# Side-chain preferences of a nanobody against a YlxR domain-containing protein

The target was a YlxR domain-containing protein from Eubacteriales, possibly one domain of the full protein. The binding site combined a helix near its C-terminus, a strand with its adjoining loop, and nearby lysines. All structures and outcomes described here were predicted by computation, and none was measured.

Target sequence: MKSNPRTPERRCIGCMESFPQKSLLRIALFDSKLQVDTTGKAKGRGVYVCKNHKCIDIAEKKRGLCRSFKQNFRGEDLDNIFQEVRQLIDKEKQD

Starting binder, a nanobody of 118 residues: EVQLVESGGGVVQPGGSLRLSCAASGFTVSDYIMYWYRQAAGIERELIATIYLSGNTNYVDSVKGRFTISRDNSENTMYLQMNSLRAEDTGLYYCARFRFLKLGKAYWGQGTLVTVSS

Computed backbone of the complex, before any changes:
């Protein structure tokens, strides 16, 4: 089999399908804070979602972060992280 | 075209302070997560500070309490205020913005040199 080293697959918390980790958006939990990880190297545990509005909307509606991290977050913190993700997607598409 | 230009580096004594600037063009600084990295000779670049869209910040332990990342949207510029500088802070300092939708892509400046020596 001709291949580069395989990128690990992760499940999108929106659509629940698996994809190469590098094709997904990482949201990291470190020091009790959620953060969008555009580097792939941020400290903490990561969850993953497809880089599109459909999967982001599903993840938000189904409380995907709370389910995946197995803890509750403040509503404001959840709203902020999902809004940040949407803004990044929209701005970079306009690049 | 996206460009990042660092400035403000120099020679300073231990315990001193410097403020680094990262002037951005081709994009609005406050629309993206922005990063400061540093690189000492013979070592991989190290992430040291992050500023998020919300204005929240994060720091590596070795600089926490001494360094402050900030931004000024009217000048489209990010800053790193470095206080209580130590010899181990010597290195080349870079600002960065990563491509969010395109894995592995980053925009880097050329770096500005900080030397802490007596």
């Amino acid at each position: 089999m001709k291949s580069n080293p395989r990128t690990p697959e992760r499940r999108c918390i929106g659509c629940m399908e698996s994809f190469p980790q590098k094709s997904l958006l990482r949201i990291a939990l470190f020091d009790s804070k959620l953060q969008v990880d555009t580097t792939g190297k941020a400290k903490g545990r990561g969850v993953y979602v497809c880089k599109n509005h459909k999967c982001i909307d599903i993840a938000e509606k189904k409380r995907g972060l709370c389910r995946s991290f197995k803890q509750n977050f403040r509503g404001e913190d959840l709203d902020n992280i999902f809004q940040e993700v949407r803004q990044l997607i929209d701005k970079e598409k306009q690049d | 075209e996206v460009q990042l230009v660092e400035s403000g580096g120099g020679v300073v004594q231990p315990g001193g302070s410097l403020r680094l600037s990262c002037a951005a063009s081709g994009f609005t600084v406050s629309d993206y997560i922005m990063y400061w990295y540093r690189q000492a000779a013979g070592i991989e670049r190290e992430l040291i500070a992050t500023i998020y869209l919300s204005g929240n910040t994060n720091y590596v332990d070795s600089v926490k309490g001494r360094f402050t990342i900030s931004r000024d949207n009217s000048e489209n510029t990010m800053y790193l205020q470095m206080n209580s500088l130590r010899a181990e802070d010597t290195g080349l300092y870079y600002c960065a913005r990563f491509r969010f939708l395109k894995l592995g892509k980053a925009y880097w400046g050329q770096g500005t040199l900080v030397t802490v020596s007596s």

Residues are numbered sequentially along each chain, without an antibody numbering scheme. At the start, the binder's CDR1 lay against target Leu88 and Lys91, and its Tyr35 hydrogen-bonded to target Thr38. CDR2 spanned target Gln35 and Glu84, while CDR3 reached target Lys22, Thr38, Lys51, Glu92 and Asp95. Each step edited the binder and was compared with the best design so far.

## CDR1 and CDR2 between strand and helix

The first step changed Ile33 to Gln, and the starting design remained the better predicted binder. Isoleucine had packed against target Val36 and Leu88, whereas the variant could not be placed reliably. A polar amide probably suited this hydrophobic patch poorly.

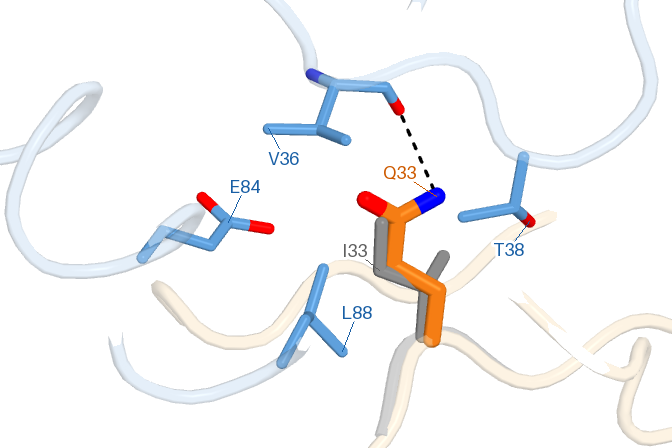
Ile33 to Gln near target Val36 and Leu88, with the old side chain gray, the new one orange and target residues blue. These views use one predicted model apiece and draw its polar contacts as dashes; the text counts only contacts that most of the models share.

Asp31 to Leu, together with Asn58 to Asp, was predicted to reduce affinity. Asp31 had formed a salt bridge with target Lys91, and Asn58 had only grazed target Gln35. The variant's position was uncertain. Leucine could not have kept the salt bridge, but the two effects were not separated.

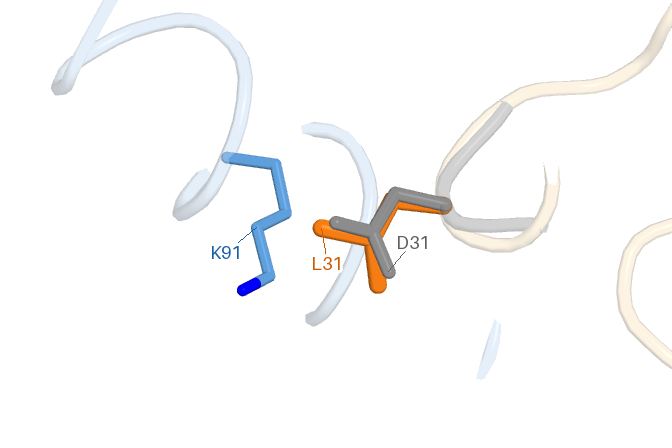
Asp31 to Leu beside target Lys91, overlaid on the earlier pose.

Tyr52 to Arg favored binding in the model and was carried forward. Tyrosine had packed against target Gln35 and hydrogen-bonded to it. Arginine kept that bond and added a hydrogen bond to the backbone of target Val36 and a salt bridge with target Glu84. This link between strand and helix apparently outweighed the loss of binder Leu53's backbone bond to Glu84.

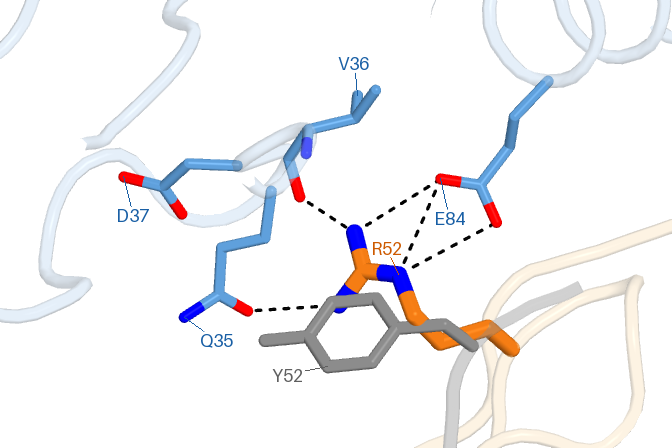
Tyr52 to Arg among target Gln35, Val36 and Glu84.

## The center of the site and its flanks

Tyr32 to Phe with Phe100 to Gln marked a large predicted regression. Tyr32 had hydrogen-bonded to target Asp95, and Phe100 had rested among target Leu25, Thr38, Leu88 and Ile89. No dependable complex emerged. An amide in those largely nonpolar surroundings may have been costly, though the missing hydroxyl could also have mattered.

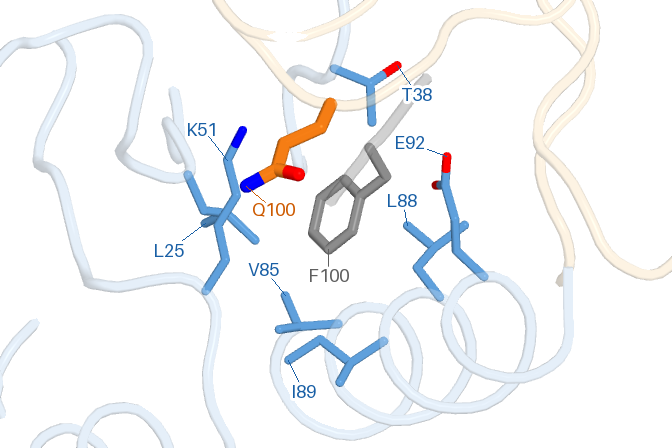
Phe100 to Gln near target Leu25, Leu88 and Ile89, overlaid on the earlier pose.

When Arg52 to Gln and Phe100 to Val were introduced, predicted affinity roughly held, and the pair was not adopted. Glutamine preserved the hydrogen bonds to target Gln35 and Val36 but lacked the salt bridge. Valine packed only against target Leu88, yet kept the backbone bonds to target Lys51 and Glu92. Both edits may have been mild, or their effects may have cancelled.

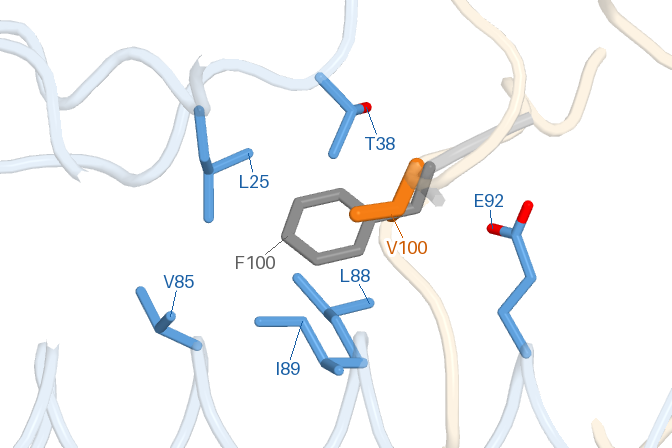
Phe100 to Val among target Thr38, Leu88 and Glu92.

The computed outcome of Arg52 to Gly with Phe100 to Tyr was a large loss of binding. The variant had no trustworthy placement. Glycine removed the side chain that had joined target Gln35, Val36 and Glu84, while tyrosine added a hydroxyl to a ring that had sat among mostly hydrophobic residues. Either could have been responsible.

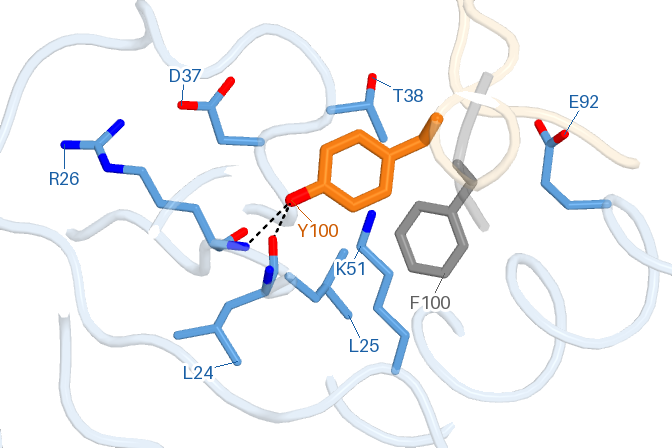
Phe100 to Tyr with target Leu25, Thr38, Lys51 and Glu92.

Tyr32 to Lys with Arg99 to Asn left the best design so far the stronger predicted binder. Lysine gave up tyrosine's packing against target Lys91 and formed salt bridges with target Glu92 and Asp95. Asparagine replaced arginine's salt bridge to Glu92 with a hydrogen bond and packing, and binder Leu101 lost its backbone bond to that glutamate. The new charge pairs apparently did not repay these losses.

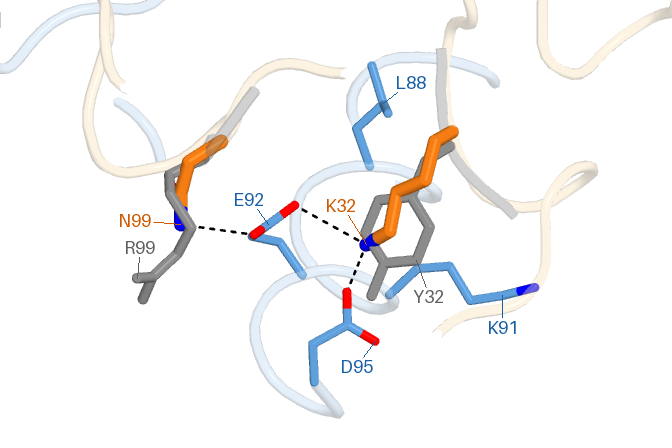
Tyr32 to Lys and Arg99 to Asn near target Lys91, Glu92 and Asp95.

## Along the C-terminal helix

Leu101 to Arg was classed as strongly affinity-reducing in the prediction. Leucine had lain against target Lys51, Ile89, Glu92 and Lys93, and the variant found no well-defined position. A positive charge between two lysines was probably repelled where a nonpolar group could pack against their carbon chains.

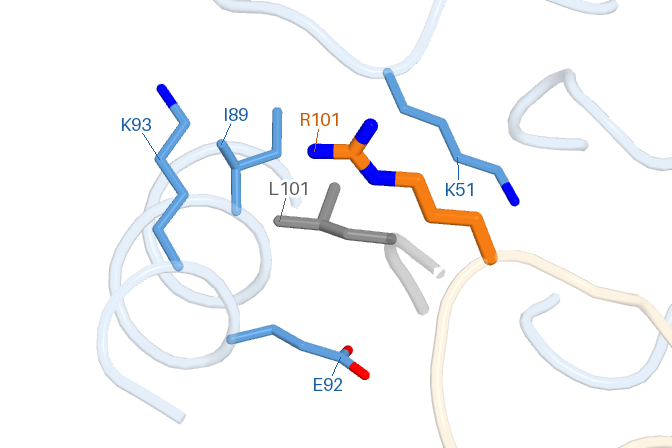
Leu101 to Arg near target Lys51, Ile89 and Lys93, overlaid on the earlier pose.

Leu53 to Ser with Lys102 to Arg strongly disfavored modelled binding. Leu53 had covered target Glu84, Gln87 and Leu88, whereas Lys102 had made no lasting contact. The new arrangement was unresolved. Lost packing on the helix seemed the likelier cause, although neither edit was tested alone.

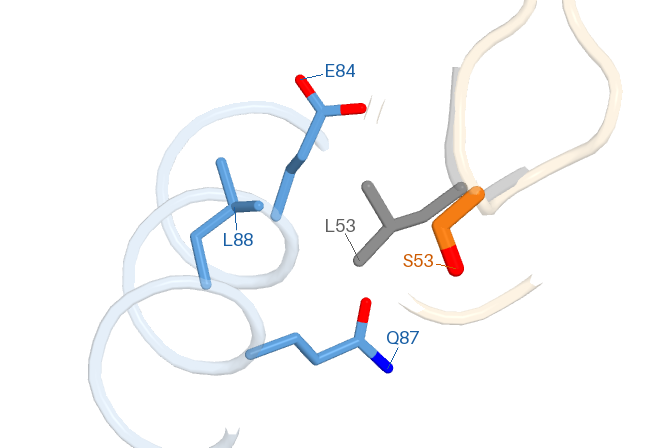
Leu53 to Ser near target Glu84, Gln87 and Leu88, overlaid on the earlier pose.

Tyr32 to Asn with Phe100 to Val was a predicted improvement, and both edits were kept. Asparagine lost tyrosine's contacts with target Lys91 and Asp95 and merely brushed target Leu88, while binder Asp31 lost its salt bridge. Valine retained the backbone bonds and the packing against target Thr38 and Leu88. The contacts, mostly diminished, did not explain the gain.

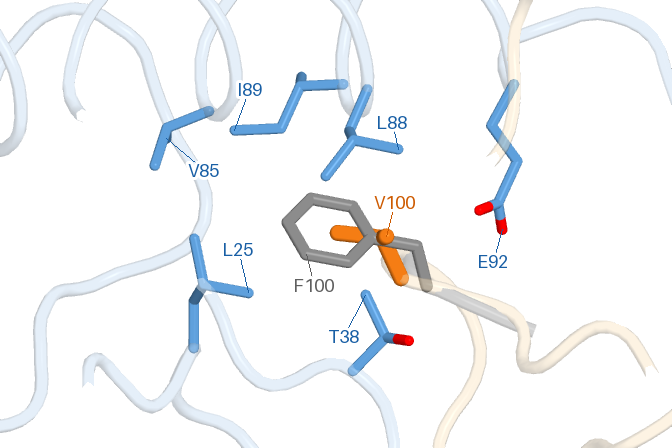
Phe100 to Val beside target Leu25, Thr38 and Leu88.

## CDR3 from the threonine loop to Glu92

When Phe98 was changed to Ser, predicted affinity fell sharply. The ring had packed against target Thr38 and Thr39, and without it the binder could not be docked with confidence. Serine was presumably too small and polar to cover this loop.

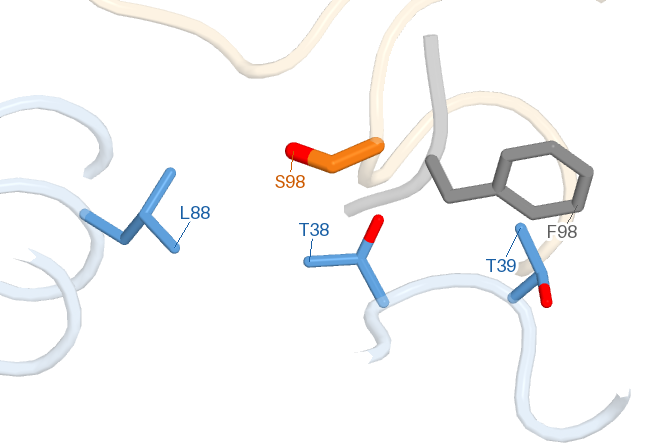
Phe98 to Ser near target Thr38 and Thr39, overlaid on the earlier pose.

The outcome of Leu101 to His with Tyr107 to Asn was a large loss of predicted binding. Leu101 had packed around target Ile89 and Lys93, while Tyr107 had no consistent target partner. No reliable structure was obtained. Histidine may have been too polar for leucine's place, or losing the tyrosine may have disturbed CDR3.

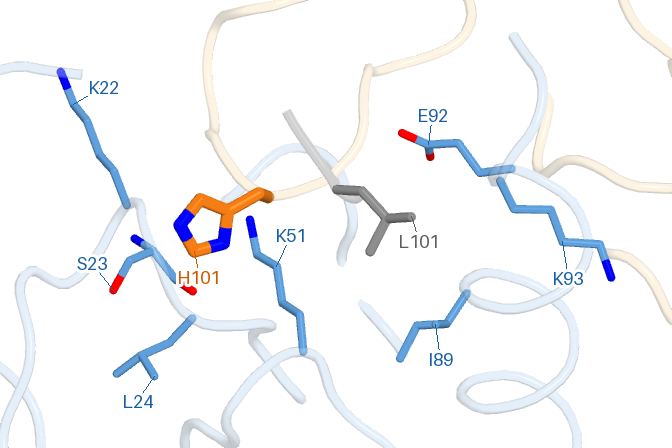
Leu101 to His near target Lys51, Ile89 and Lys93, overlaid on the earlier pose.

After Asn32 to Leu and Arg99 to Gly, the best design so far remained much the better predicted binder. Asn32 had made little contact, but Arg99 had formed a salt bridge with target Glu92. The variant's geometry was uncertain. Glycine removed that charge and may have loosened the loop, though a cost from leucine could not be excluded.

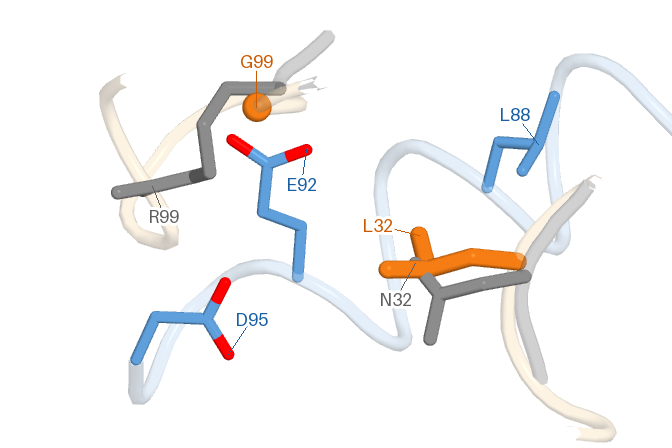
Arg99 to Gly and Asn32 to Leu near target Leu88, Glu92 and Asp95, overlaid on the earlier pose.

## CDR2 at the strand edge

Arg52 to Leu was predicted to be affinity-reducing. Leucine only skimmed target Gln35, Val36 and Glu84, all of which arginine had engaged through polar bonds. Binder Leu53 regained its backbone bond to Glu84 and binder Asn58 bonded to Gln35, apparently without making up the difference.

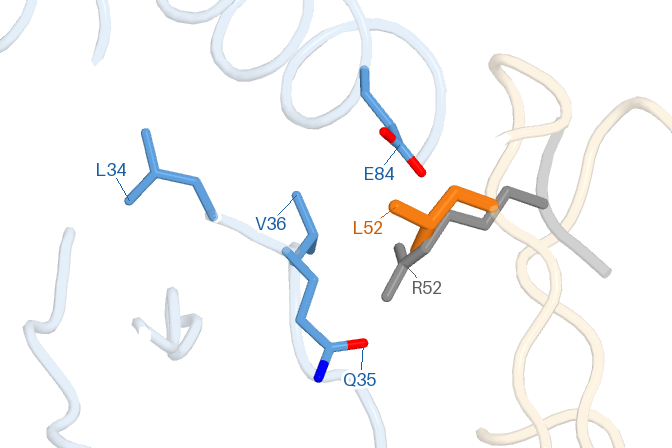
Arg52 to Leu beside target Gln35, Val36 and Glu84.

Arg52 to Val disfavored modelled binding. Valine packed against target Gln35 and Glu84 but could supply neither arginine's hydrogen bonds nor its charge. Binder Tyr35 gained a bond to the backbone of target Thr38, and the Leu53 backbone bond returned. The result suggested that nonpolar contact at position 52 was a poor substitute for polar bonding.

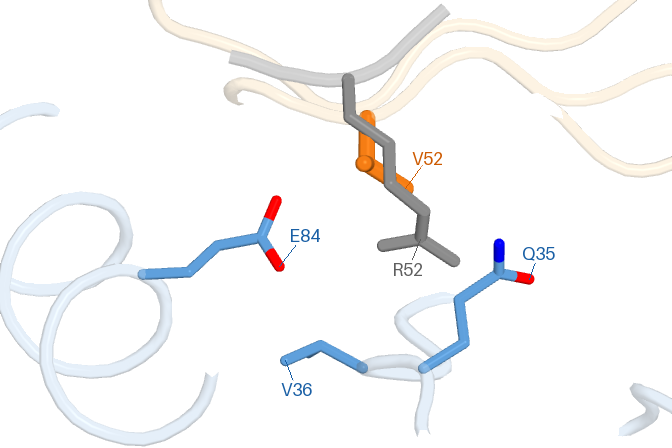
Arg52 to Val beside target Gln35, Val36 and Glu84.

## The lysine-rich rim

Leu103 to Ser was a computed improvement and was carried forward. Leucine had simply packed against target Lys22. Serine kept that contact and added hydrogen bonds to the Lys22 backbone and to target Lys51. Its small hydroxyl side chain seemed to satisfy polar groups that leucine could not.

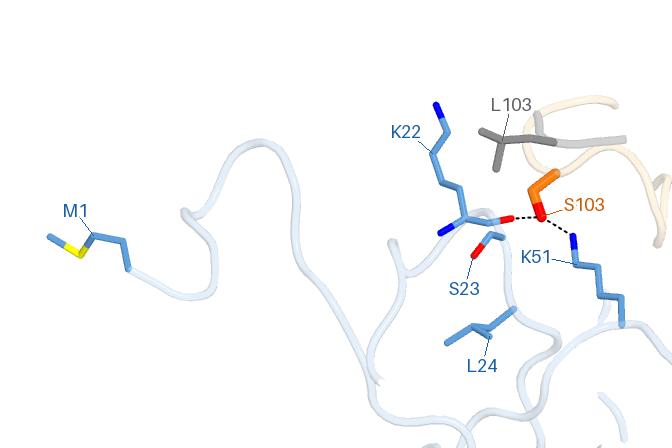
Leu103 to Ser near target Lys22, Leu24 and Lys51.

When Asp31 to Tyr and Arg97 to Asn were introduced, expected affinity dropped steeply. Asp31 had rested against target Lys91, and Arg97 had formed salt bridges with target Glu92 and Asp95. The model gave no firm placement. Each edit removed a charge complementary to the target, so both may have contributed.

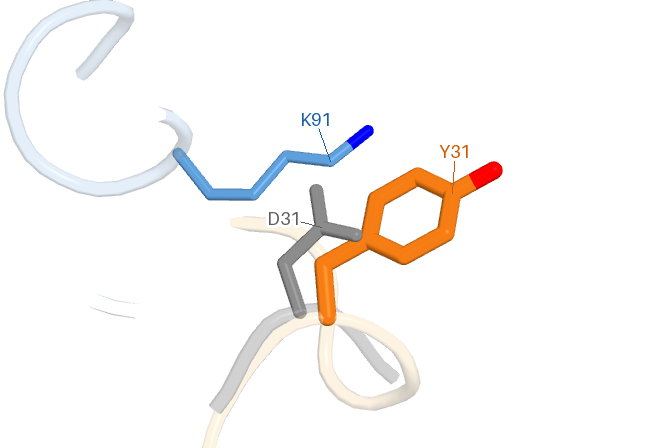
Asp31 to Tyr beside target Lys91, overlaid on the earlier pose.

With Asn32 to Phe and Leu101 to Phe, the best design so far was outperformed in predicted binding, and both edits were retained. Where asparagine had hardly reached the helix, Phe32 packed against target Leu88, Lys91 and Glu92. Phe101 kept leucine's contacts and added target Lys51. Binder Val100 shifted its packing from Leu88 to Lys51 and Glu92, and binder Arg99 stopped packing against Glu92. Broader aromatic coverage plausibly helped, though neither ring could be credited alone.

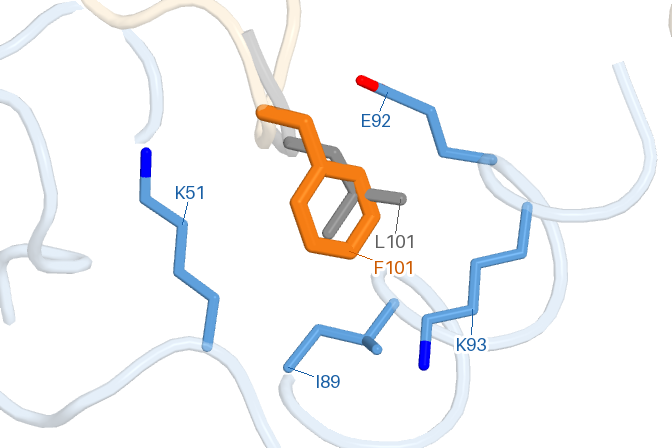
Leu101 to Phe among target Lys51, Ile89, Glu92 and Lys93.

The outcome of Phe32 to Tyr with Arg52 to Phe was a large loss of modelled binding. Tyr32 bonded to the backbone of target Lys91 but no longer packed against target Leu88 or Glu92. Phe52 lay against target Gln35 and Glu84 without arginine's polar bonds. Binder Val100 and Phe101 lost their backbone bonds to Glu92, and binder Ser103 its bond to target Lys22, suggesting that the disturbance extended to CDR3.

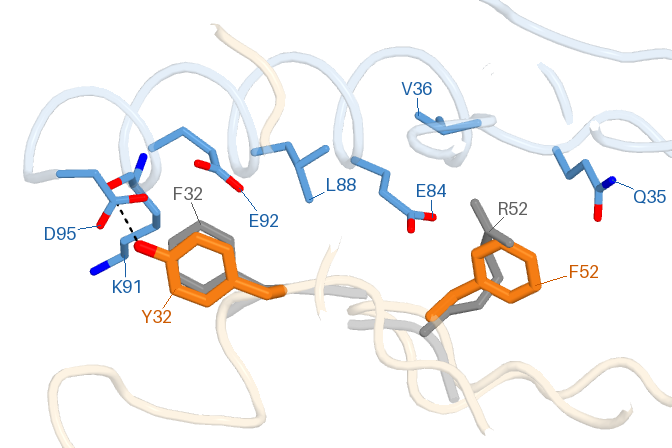
Phe32 to Tyr and Arg52 to Phe with target Gln35, Glu84, Leu88 and Lys91.

## The whole interface

The best design overall differed from the start by Tyr32 to Phe, Tyr52 to Arg, Phe100 to Val, Leu101 to Phe and Leu103 to Ser. It was predicted to bind far better than the start, with a confidently modelled interface.

Final sequence: EVQLVESGGGVVQPGGSLRLSCAASGFTVSDFIMYWYRQAAGIERELIATIRLSGNTNYVDSVKGRFTISRDNSENTMYLQMNSLRAEDTGLYYCARFRVFKSGKAYWGQGTLVTVSS

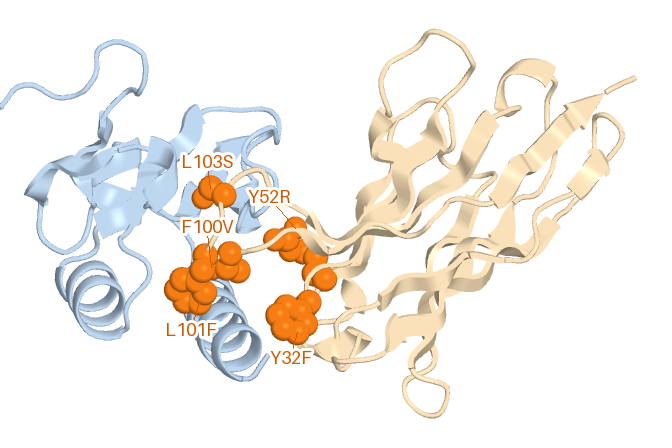
The final complex, with the target pale blue, the binder pale orange and side chains that differ from the start as orange spheres.

The predictions favored nonpolar packing bordered by matched polar groups. In the binder, Ile33 and Leu53 covered the helix around target Leu88, and Phe98 covered target Thr38 and Thr39 alongside the hydrogen-bonding Tyr35. Phenylalanines at binder positions 32 and 101 were favored as a pair. Valine sufficed at position 100, where the backbone bonded to target Lys51 and Glu92.

Among polar residues, the predictions favored arginine at binder position 52 to link target Gln35, Val36 and Glu84, and serine at 103 to engage target Lys22 and Lys51. They also supported keeping the charges of binder Asp31, Arg97 and Arg99, although that evidence came only from paired edits. They argued against a polar side chain at 33, a small polar one at 98, a nonpolar one at 52 and a positive charge at 101.